# Fitting a nanobody to the surface of ThiS

An exposed hydrophobic patch with charged edges sets a binder two chemical tasks: it must cover the nonpolar surface closely, and it must offer partners to any polar groups it takes away from water. This site on the bacterial thiamine biosynthesis protein ThiS poses both, and the binder is a nanobody of 126 residues. All structures here are computed models, so every effect on binding is a prediction rather than a measurement.

The target sequence: MTLLINDQPQAFDTLPNLQALLEQLGYQPNQFAVAVNETFVPRGQYRETALQDGDRIEIVAPMQGG

The starting nanobody: AVQLQASGGGFVQPGGSLRLSCAASGFTPDYFVDGWFRQAPGKEREFVSAILNFNGKTYYADSVKGRFTISRDNSKNTVYLQMNSLRAEDTATYYCARFGIPPDPDDDDDDALDVWGQGTQVTVSS

Residues are numbered sequentially along each chain, without an antibody numbering scheme. In the starting model, the binder's Val33, Phe47, Ala50 and Phe99 gather around target Phe40. Of the three binding loops, CDR2 covers the strands carrying target Ala33, Ala35, Glu58 and Val60, CDR1 reaches target Pro62, and CDR3 meets target Asn30, Gln31 and Arg43. Each variant is built from the best design so far, called the template, and compared with it.

## Around target Phe40

What is the predicted outcome of combining Tyr31→Met, Tyr59→Gln and Phe99→Met? Greatly impaired binding. In the template, binder Tyr31 rests on target Pro62, Tyr59 lies against target Ala35 and Glu38 while hydrogen bonding to Glu58, and Phe99 covers target Phe40 and Pro42. With flexible chains replacing these rings, the binder cannot be placed reliably. Losing flat packing surfaces may be responsible, but no single swap can be blamed.

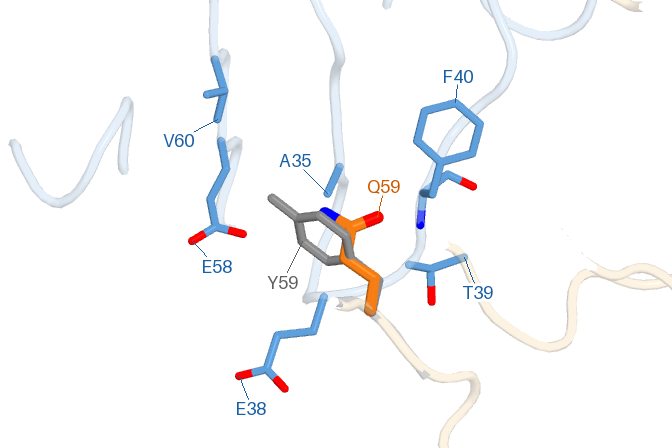
Tyr59→Gln near target Ala35, Glu38 and Glu58, with the variant laid onto the earlier pose, the old side chain in gray, the new one in orange and target residues in blue. In every panel, a dashed line is a polar contact in that particular model; the discussion ignores those that don't recur across predictions.

Is Leu52→Tyr expected to increase affinity for the target? Yes, an increase is expected. Leucine at this CDR2 position touches target Ala33 and Val60, whereas tyrosine touches Ala33 and Phe40. Binder Tyr59 also gains packing against target Glu58, although binder Lys57 loses its salt bridge to that residue. Contact between aromatic rings plausibly makes the trade worthwhile, and this variant becomes the template.

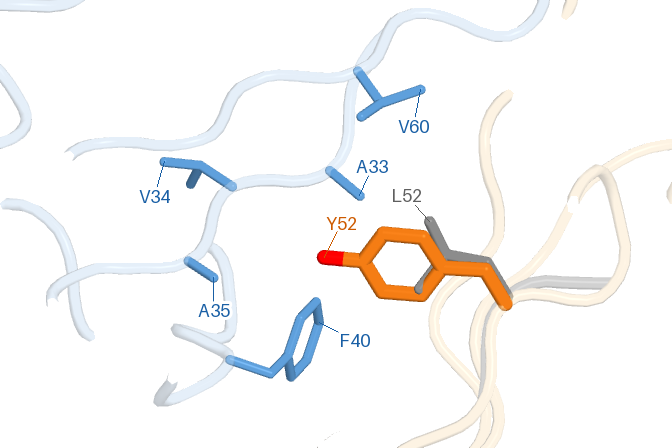
Leu52→Tyr beside target Ala33, Phe40 and Val60.

Is predicted binding worse or better with Val33→Met, Tyr52→Leu and Phe99→Glu? Far worse. All three template residues touch target Phe40, and the variant has no dependable bound arrangement. Removing two rings while adding a longer chain and a charge probably disrupts the nonpolar enclosure around that side chain.

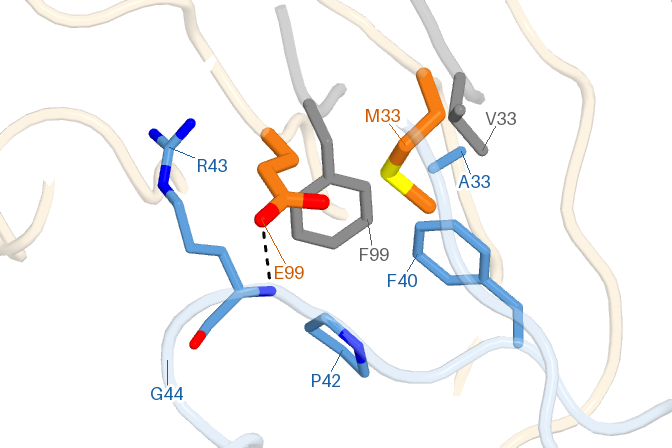
Phe99→Glu and Val33→Met with target Phe40, Pro42 and Arg43.

## The rim of the site

How does modelled binding respond to Gly100→Asn, Pro102→Leu and Pro103→Asp in CDR3? It improves. Binder residue 100 keeps its backbone hydrogen bond to target Arg43, and binder Leu113 gains one. Leu102 still lies against target Asn30 and adds a hydrogen bond between their backbones, while Asp103 stays on target Met63 but gives up the bond to target Gln31.

Unlike proline, leucine has a backbone NH to donate, and replacing prolines may also let the loop settle differently. The individual contributions are unresolved, and all three swaps enter the template.

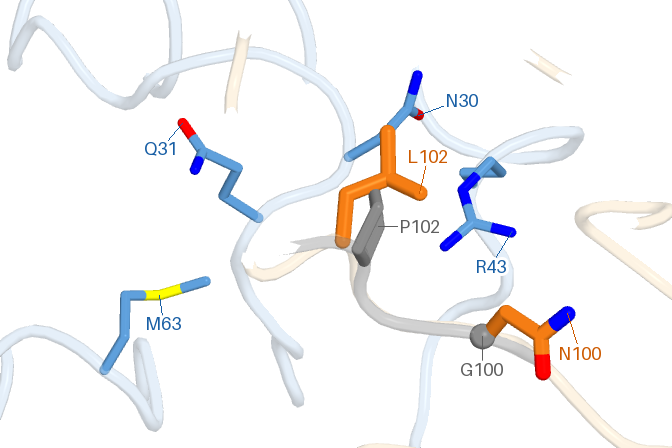
Pro102→Leu and Gly100→Asn with target Asn30, Gln31 and Arg43.

Should Asn55→His raise the predicted affinity? No, a large decrease is expected. Binder Asn55, in CDR2, only grazes target Val60, yet with histidine the model finds no convincing placement. The larger ring might disturb the loop's shape, but so faint a contact does not explain the result.

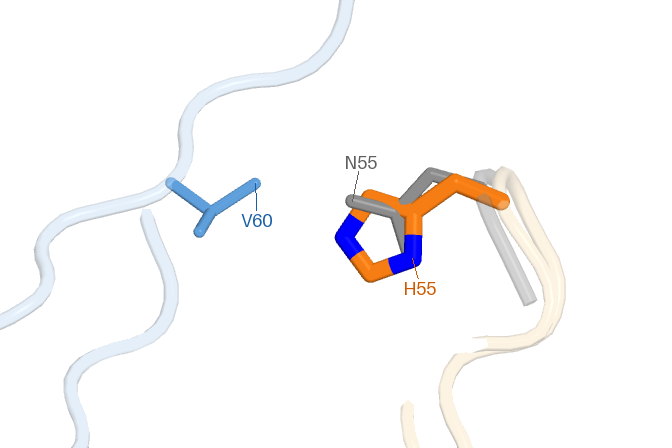
Asn55→His next to target Val60.

Does computed binding get worse or better with Phe99→Glu, Pro105→Ala and Leu113→Ile? Worse. Binder Glu99 still touches target Phe40 and gains a salt bridge to target Arg43 and a hydrogen bond to its backbone, but leaves target Pro42. Ile113 moves onto that proline and loses leucine's hold on Arg43, while Ala105 only skims target Gln31, where proline packed. The new polar contacts apparently fail to repay the combined losses.

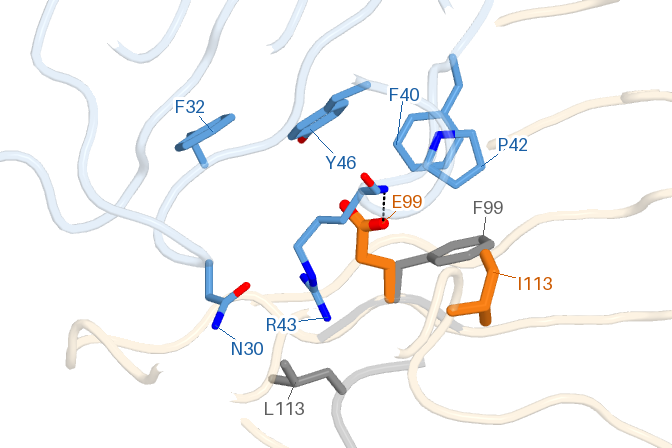
Phe99→Glu and Leu113→Ile around target Phe40, Pro42 and Arg43.

What do Phe99→Trp, Asp103→Met and Leu113→Asp do to predicted binding? They impair it severely. Tryptophan retains the contacts with target Phe40 and Pro42, but binder residue 103 shifts from target Met63 to Gln31, and Asp113 hardly reaches target Arg43. Binder Leu102 and Pro105 also lose their packing on target Asn30 and Gln31. Placing an acid near an arginine does not guarantee a salt bridge.

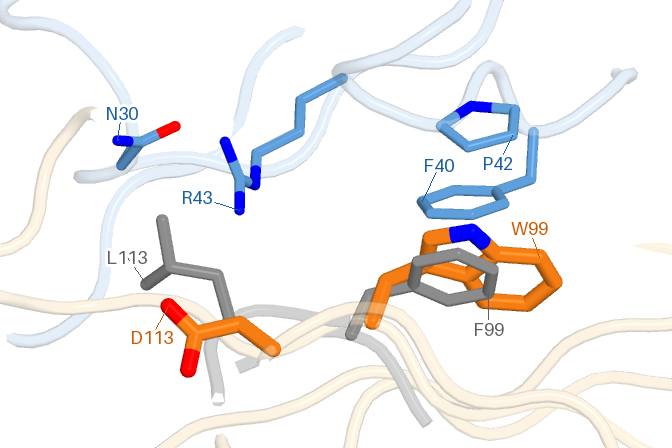
Phe99→Trp and Leu113→Asp with target Phe40, Pro42 and Arg43.

## Between target Ala33, Phe40 and Val60

Is Tyr52→Leu on its own expected to increase affinity? No, a decrease is expected. Leucine keeps target Ala33 but exchanges Phe40 for Val60. Elsewhere, binder Phe54 picks up target Ala61 and binder Leu113 stops packing against target Arg43. The preference for tyrosine therefore holds with the altered CDR3, and Tyr52 stays.

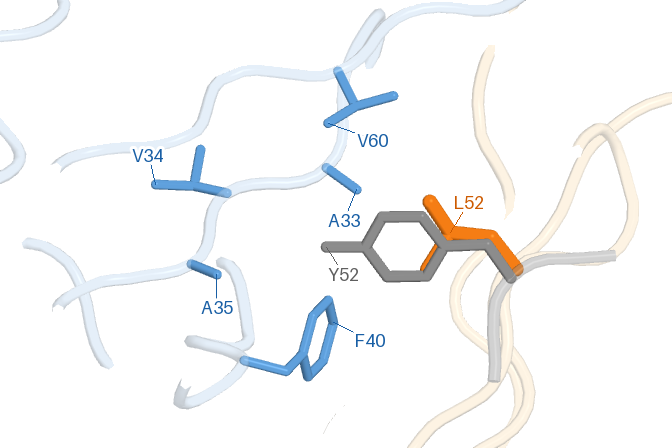
Tyr52→Leu among target Ala33, Phe40 and Val60.

Is modelled binding worse or better with Tyr52→Asp? Much worse. Tyrosine's contacts with target Ala33 and Phe40 vanish, and aspartate finds no lasting partner. Binder Tyr59 shifts from target Ala35 to Phe40, and binder Lys57 regains its salt bridge to target Glu58. A short, charged side chain seems poorly suited to covering this nonpolar patch.

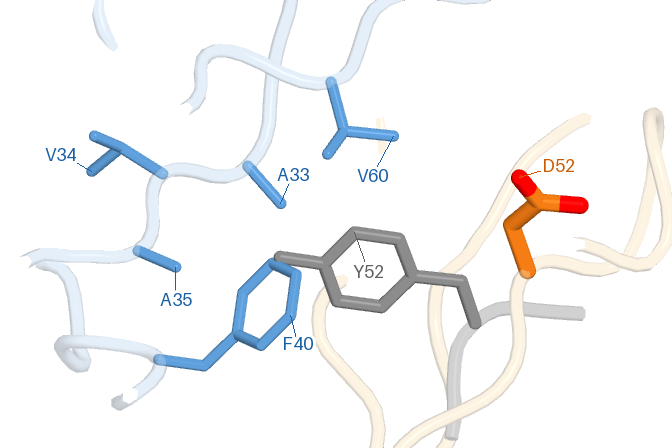
Tyr52→Asp with target Ala33, Ala35 and Phe40.

What outcome is predicted for Val33→Leu in CDR1? Strongly impaired binding. Leucine keeps valine's contact with target Phe40 and adds target Val60. However, binder Tyr52 leaves target Ala33 and Phe40 for Val60, which binder Phe54 no longer touches. The salt bridge from binder Lys57 returns without rescuing the variant. One extra carbon appears enough to crowd the neighboring rings out of place.

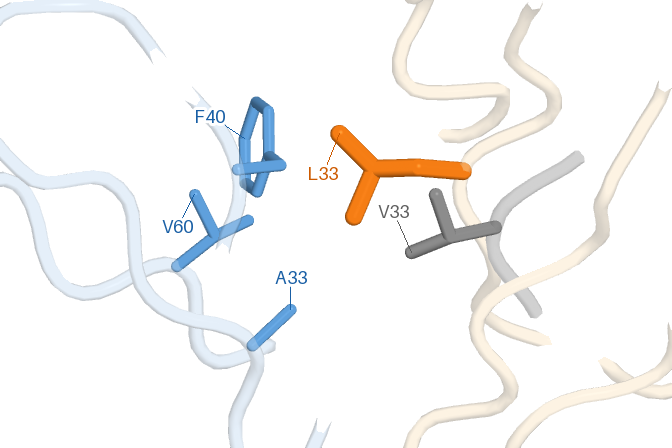
Binder Val33→Leu facing target Ala33, Phe40 and Val60.

## Target Arg43 and the neighboring nonpolar surface

Is Asn100→Asp expected to strengthen binding? No, a steep decrease is expected. The backbone hydrogen bond to target Arg43 survives, but no salt bridge joins it. Binder Leu102 loses its bond and packing with target Asn30 and moves to Gln31, while binder Pro105 moves the opposite way. Another negative charge in this aspartate-rich loop may favor a shape that fits less well.

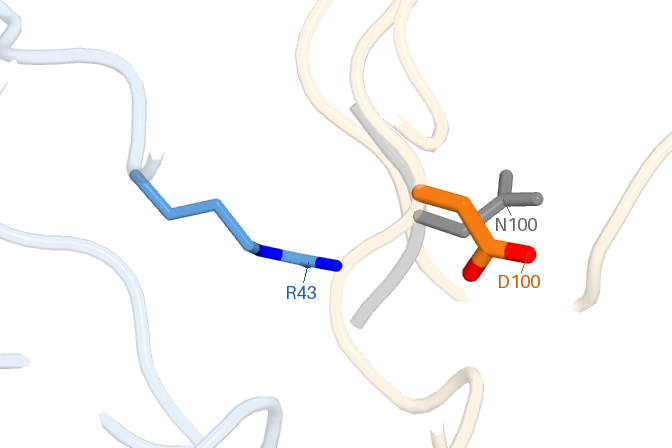
Asn100→Asp beside target Arg43.

Is predicted binding worse or better with Val33→Tyr? Far worse. Binder Val33 sits against target Phe40, and the tyrosine variant yields no trustworthy complex. Together with the leucine result, this suggests a tight space where a compact side chain fits and larger ones interfere.

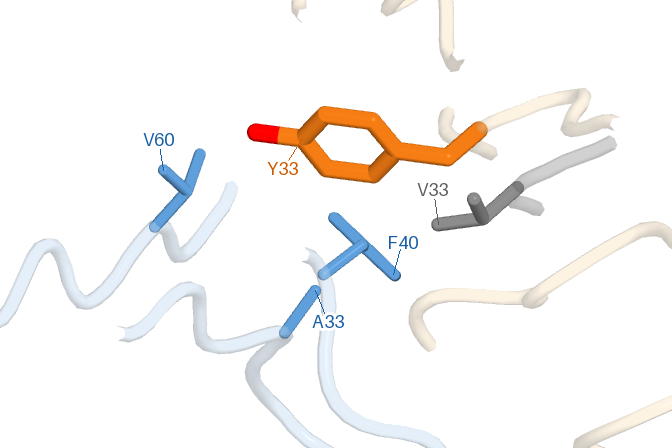
Binder Val33→Tyr with target Ala33, Phe40 and Val60.

How do Phe54→Trp, Ile101→Tyr and Asp114→Glu affect computed binding? They impair it. Binder residue 54 keeps target Pro62 but trades Val60 for Ala33, and residue 101 trades target Gln31 for Arg43. Glu114 loses the packing and salt bridge that aspartate made with target Arg43, despite carrying the same charge. Binder Leu102 and Pro105 lose packing too, so the cost may be spread across several positions.

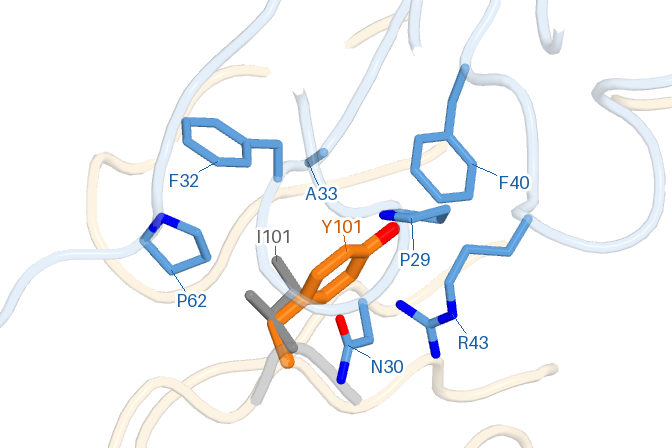
Ile101→Tyr among target Phe32, Ala33, Arg43 and Pro62.

Is Asn100→Gln expected to increase affinity? No, essentially no change is expected. Glutamine keeps the backbone hydrogen bond to target Arg43, although binder Leu113 loses its own. A contact made through the backbone may tolerate either neutral amide, even where aspartate's charge is unwelcome. The template keeps Asn100.

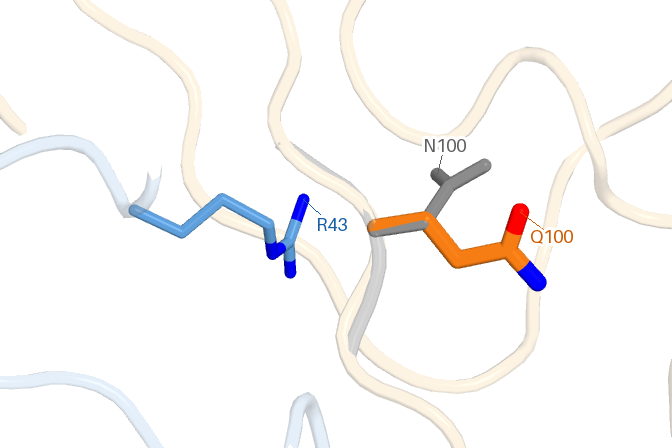
Asn100→Gln next to target Arg43.

## The outer loops

Does modelled binding come out worse or better with Val33→Leu, Asp103→Pro and Leu113→Tyr? Much worse. Binder Tyr113 holds on to target Arg43 and adds packing and a hydrogen bond with target Asn30. Pro103 trades target Met63 for Pro62 and bonds to target Gln31. Leu33 still touches target Phe40, but binder Ala50 and Tyr52 both lose it. Tyr52 shifts as it does with Val33→Leu alone, making that swap a likely contributor.

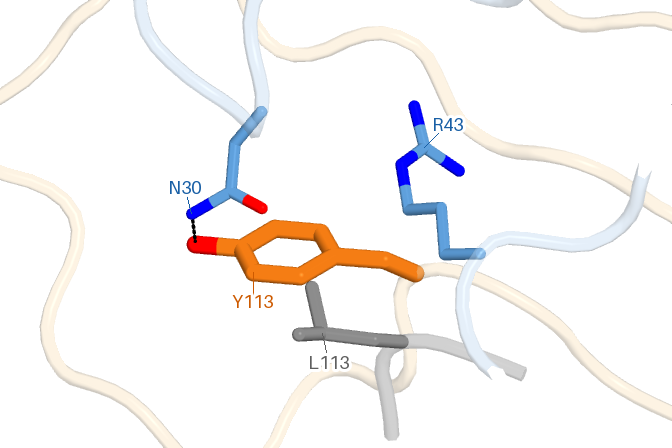
Leu113→Tyr with target Asn30 and Arg43.

What is the predicted effect of Phe54→Leu, Pro105→Leu and Leu113→Phe? Greatly impaired binding. In the template, binder Phe54 covers target Val60 and Pro62, Pro105 meets target Gln31, and Leu113 holds target Arg43. Their replacements make only glancing contact, and binder Tyr52 again slips from target Ala33 and Phe40 to Val60. All the new side chains are nonpolar, which points to shape as the problem.

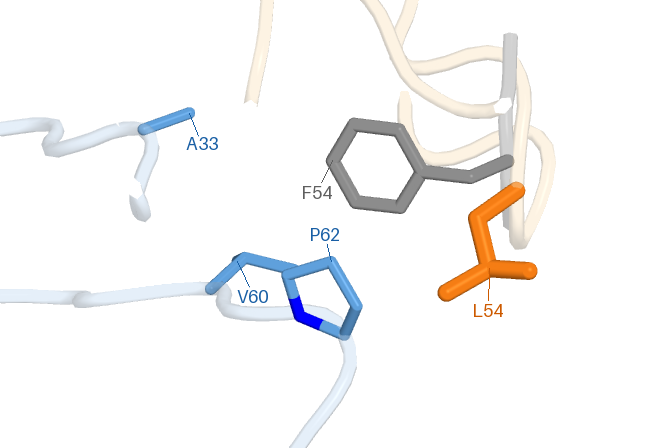
Phe54→Leu near target Ala33, Val60 and Pro62.

Is Pro29→Phe in CDR1 expected to increase affinity? Yes, an increase is expected. Neither residue makes a persistent contact with the target, and binder Leu113 loses its backbone hydrogen bond to target Arg43, so the contacts do not explain the gain. An indirect effect on the shape of CDR1 is possible. The swap joins the template.

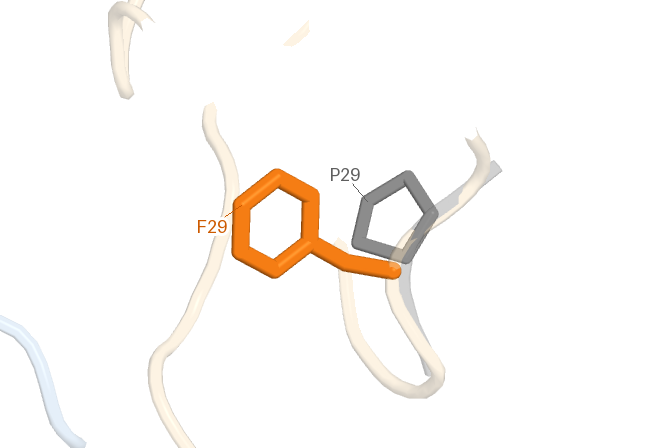
Pro29→Phe in the binder, with no target residue near enough to be drawn.

## What this surface wants from a binder

The best design overall carries Pro29→Phe, Leu52→Tyr, Gly100→Asn, Pro102→Leu and Pro103→Asp. It is predicted to bind far better than the starting nanobody, and its interface is modelled with confidence.

Its sequence: AVQLQASGGGFVQPGGSLRLSCAASGFTFDYFVDGWFRQAPGKEREFVSAIYNFNGKTYYADSVKGRFTISRDNSKNTVYLQMNSLRAEDTATYYCARFNILDDPDDDDDDALDVWGQGTQVTVSS

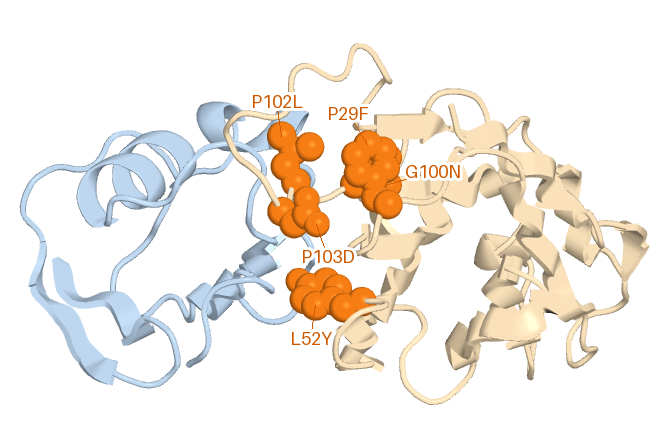
The whole final complex, with the target in pale blue, the binder in pale orange and side chains that differ from the start as orange spheres.

The predictions favor a closely fitted enclosure for target Phe40, with a compact valine at binder position 33, tyrosine at 52 and phenylalanine at 99, supported by Phe47 and Ala50. The evidence is clearest at 33 and 52, since 99 changes only alongside other positions. Nearby, the favored design keeps Tyr31, Phe54 and Ile101 against target Pro62, and Tyr59 against target Ala35 and Glu58.

At the rim, the models favor a CDR3 whose backbone can hydrogen bond to target Asn30 and Arg43, with a neutral residue at 100 and with Leu102 and Asp103 as part of the same package. Binder Leu113 packs against Arg43 while Asp114 pairs with its charge. Away from direct contact, phenylalanine is preferred to proline at binder position 29.

The predictions argue against larger side chains at binder position 33, aspartate at 52 or 100, and histidine at 55. They also discourage giving up central packing for an extra polar contact, because variants that gain a salt bridge or hydrogen bond while Tyr52 leaves target Phe40 consistently fare worse.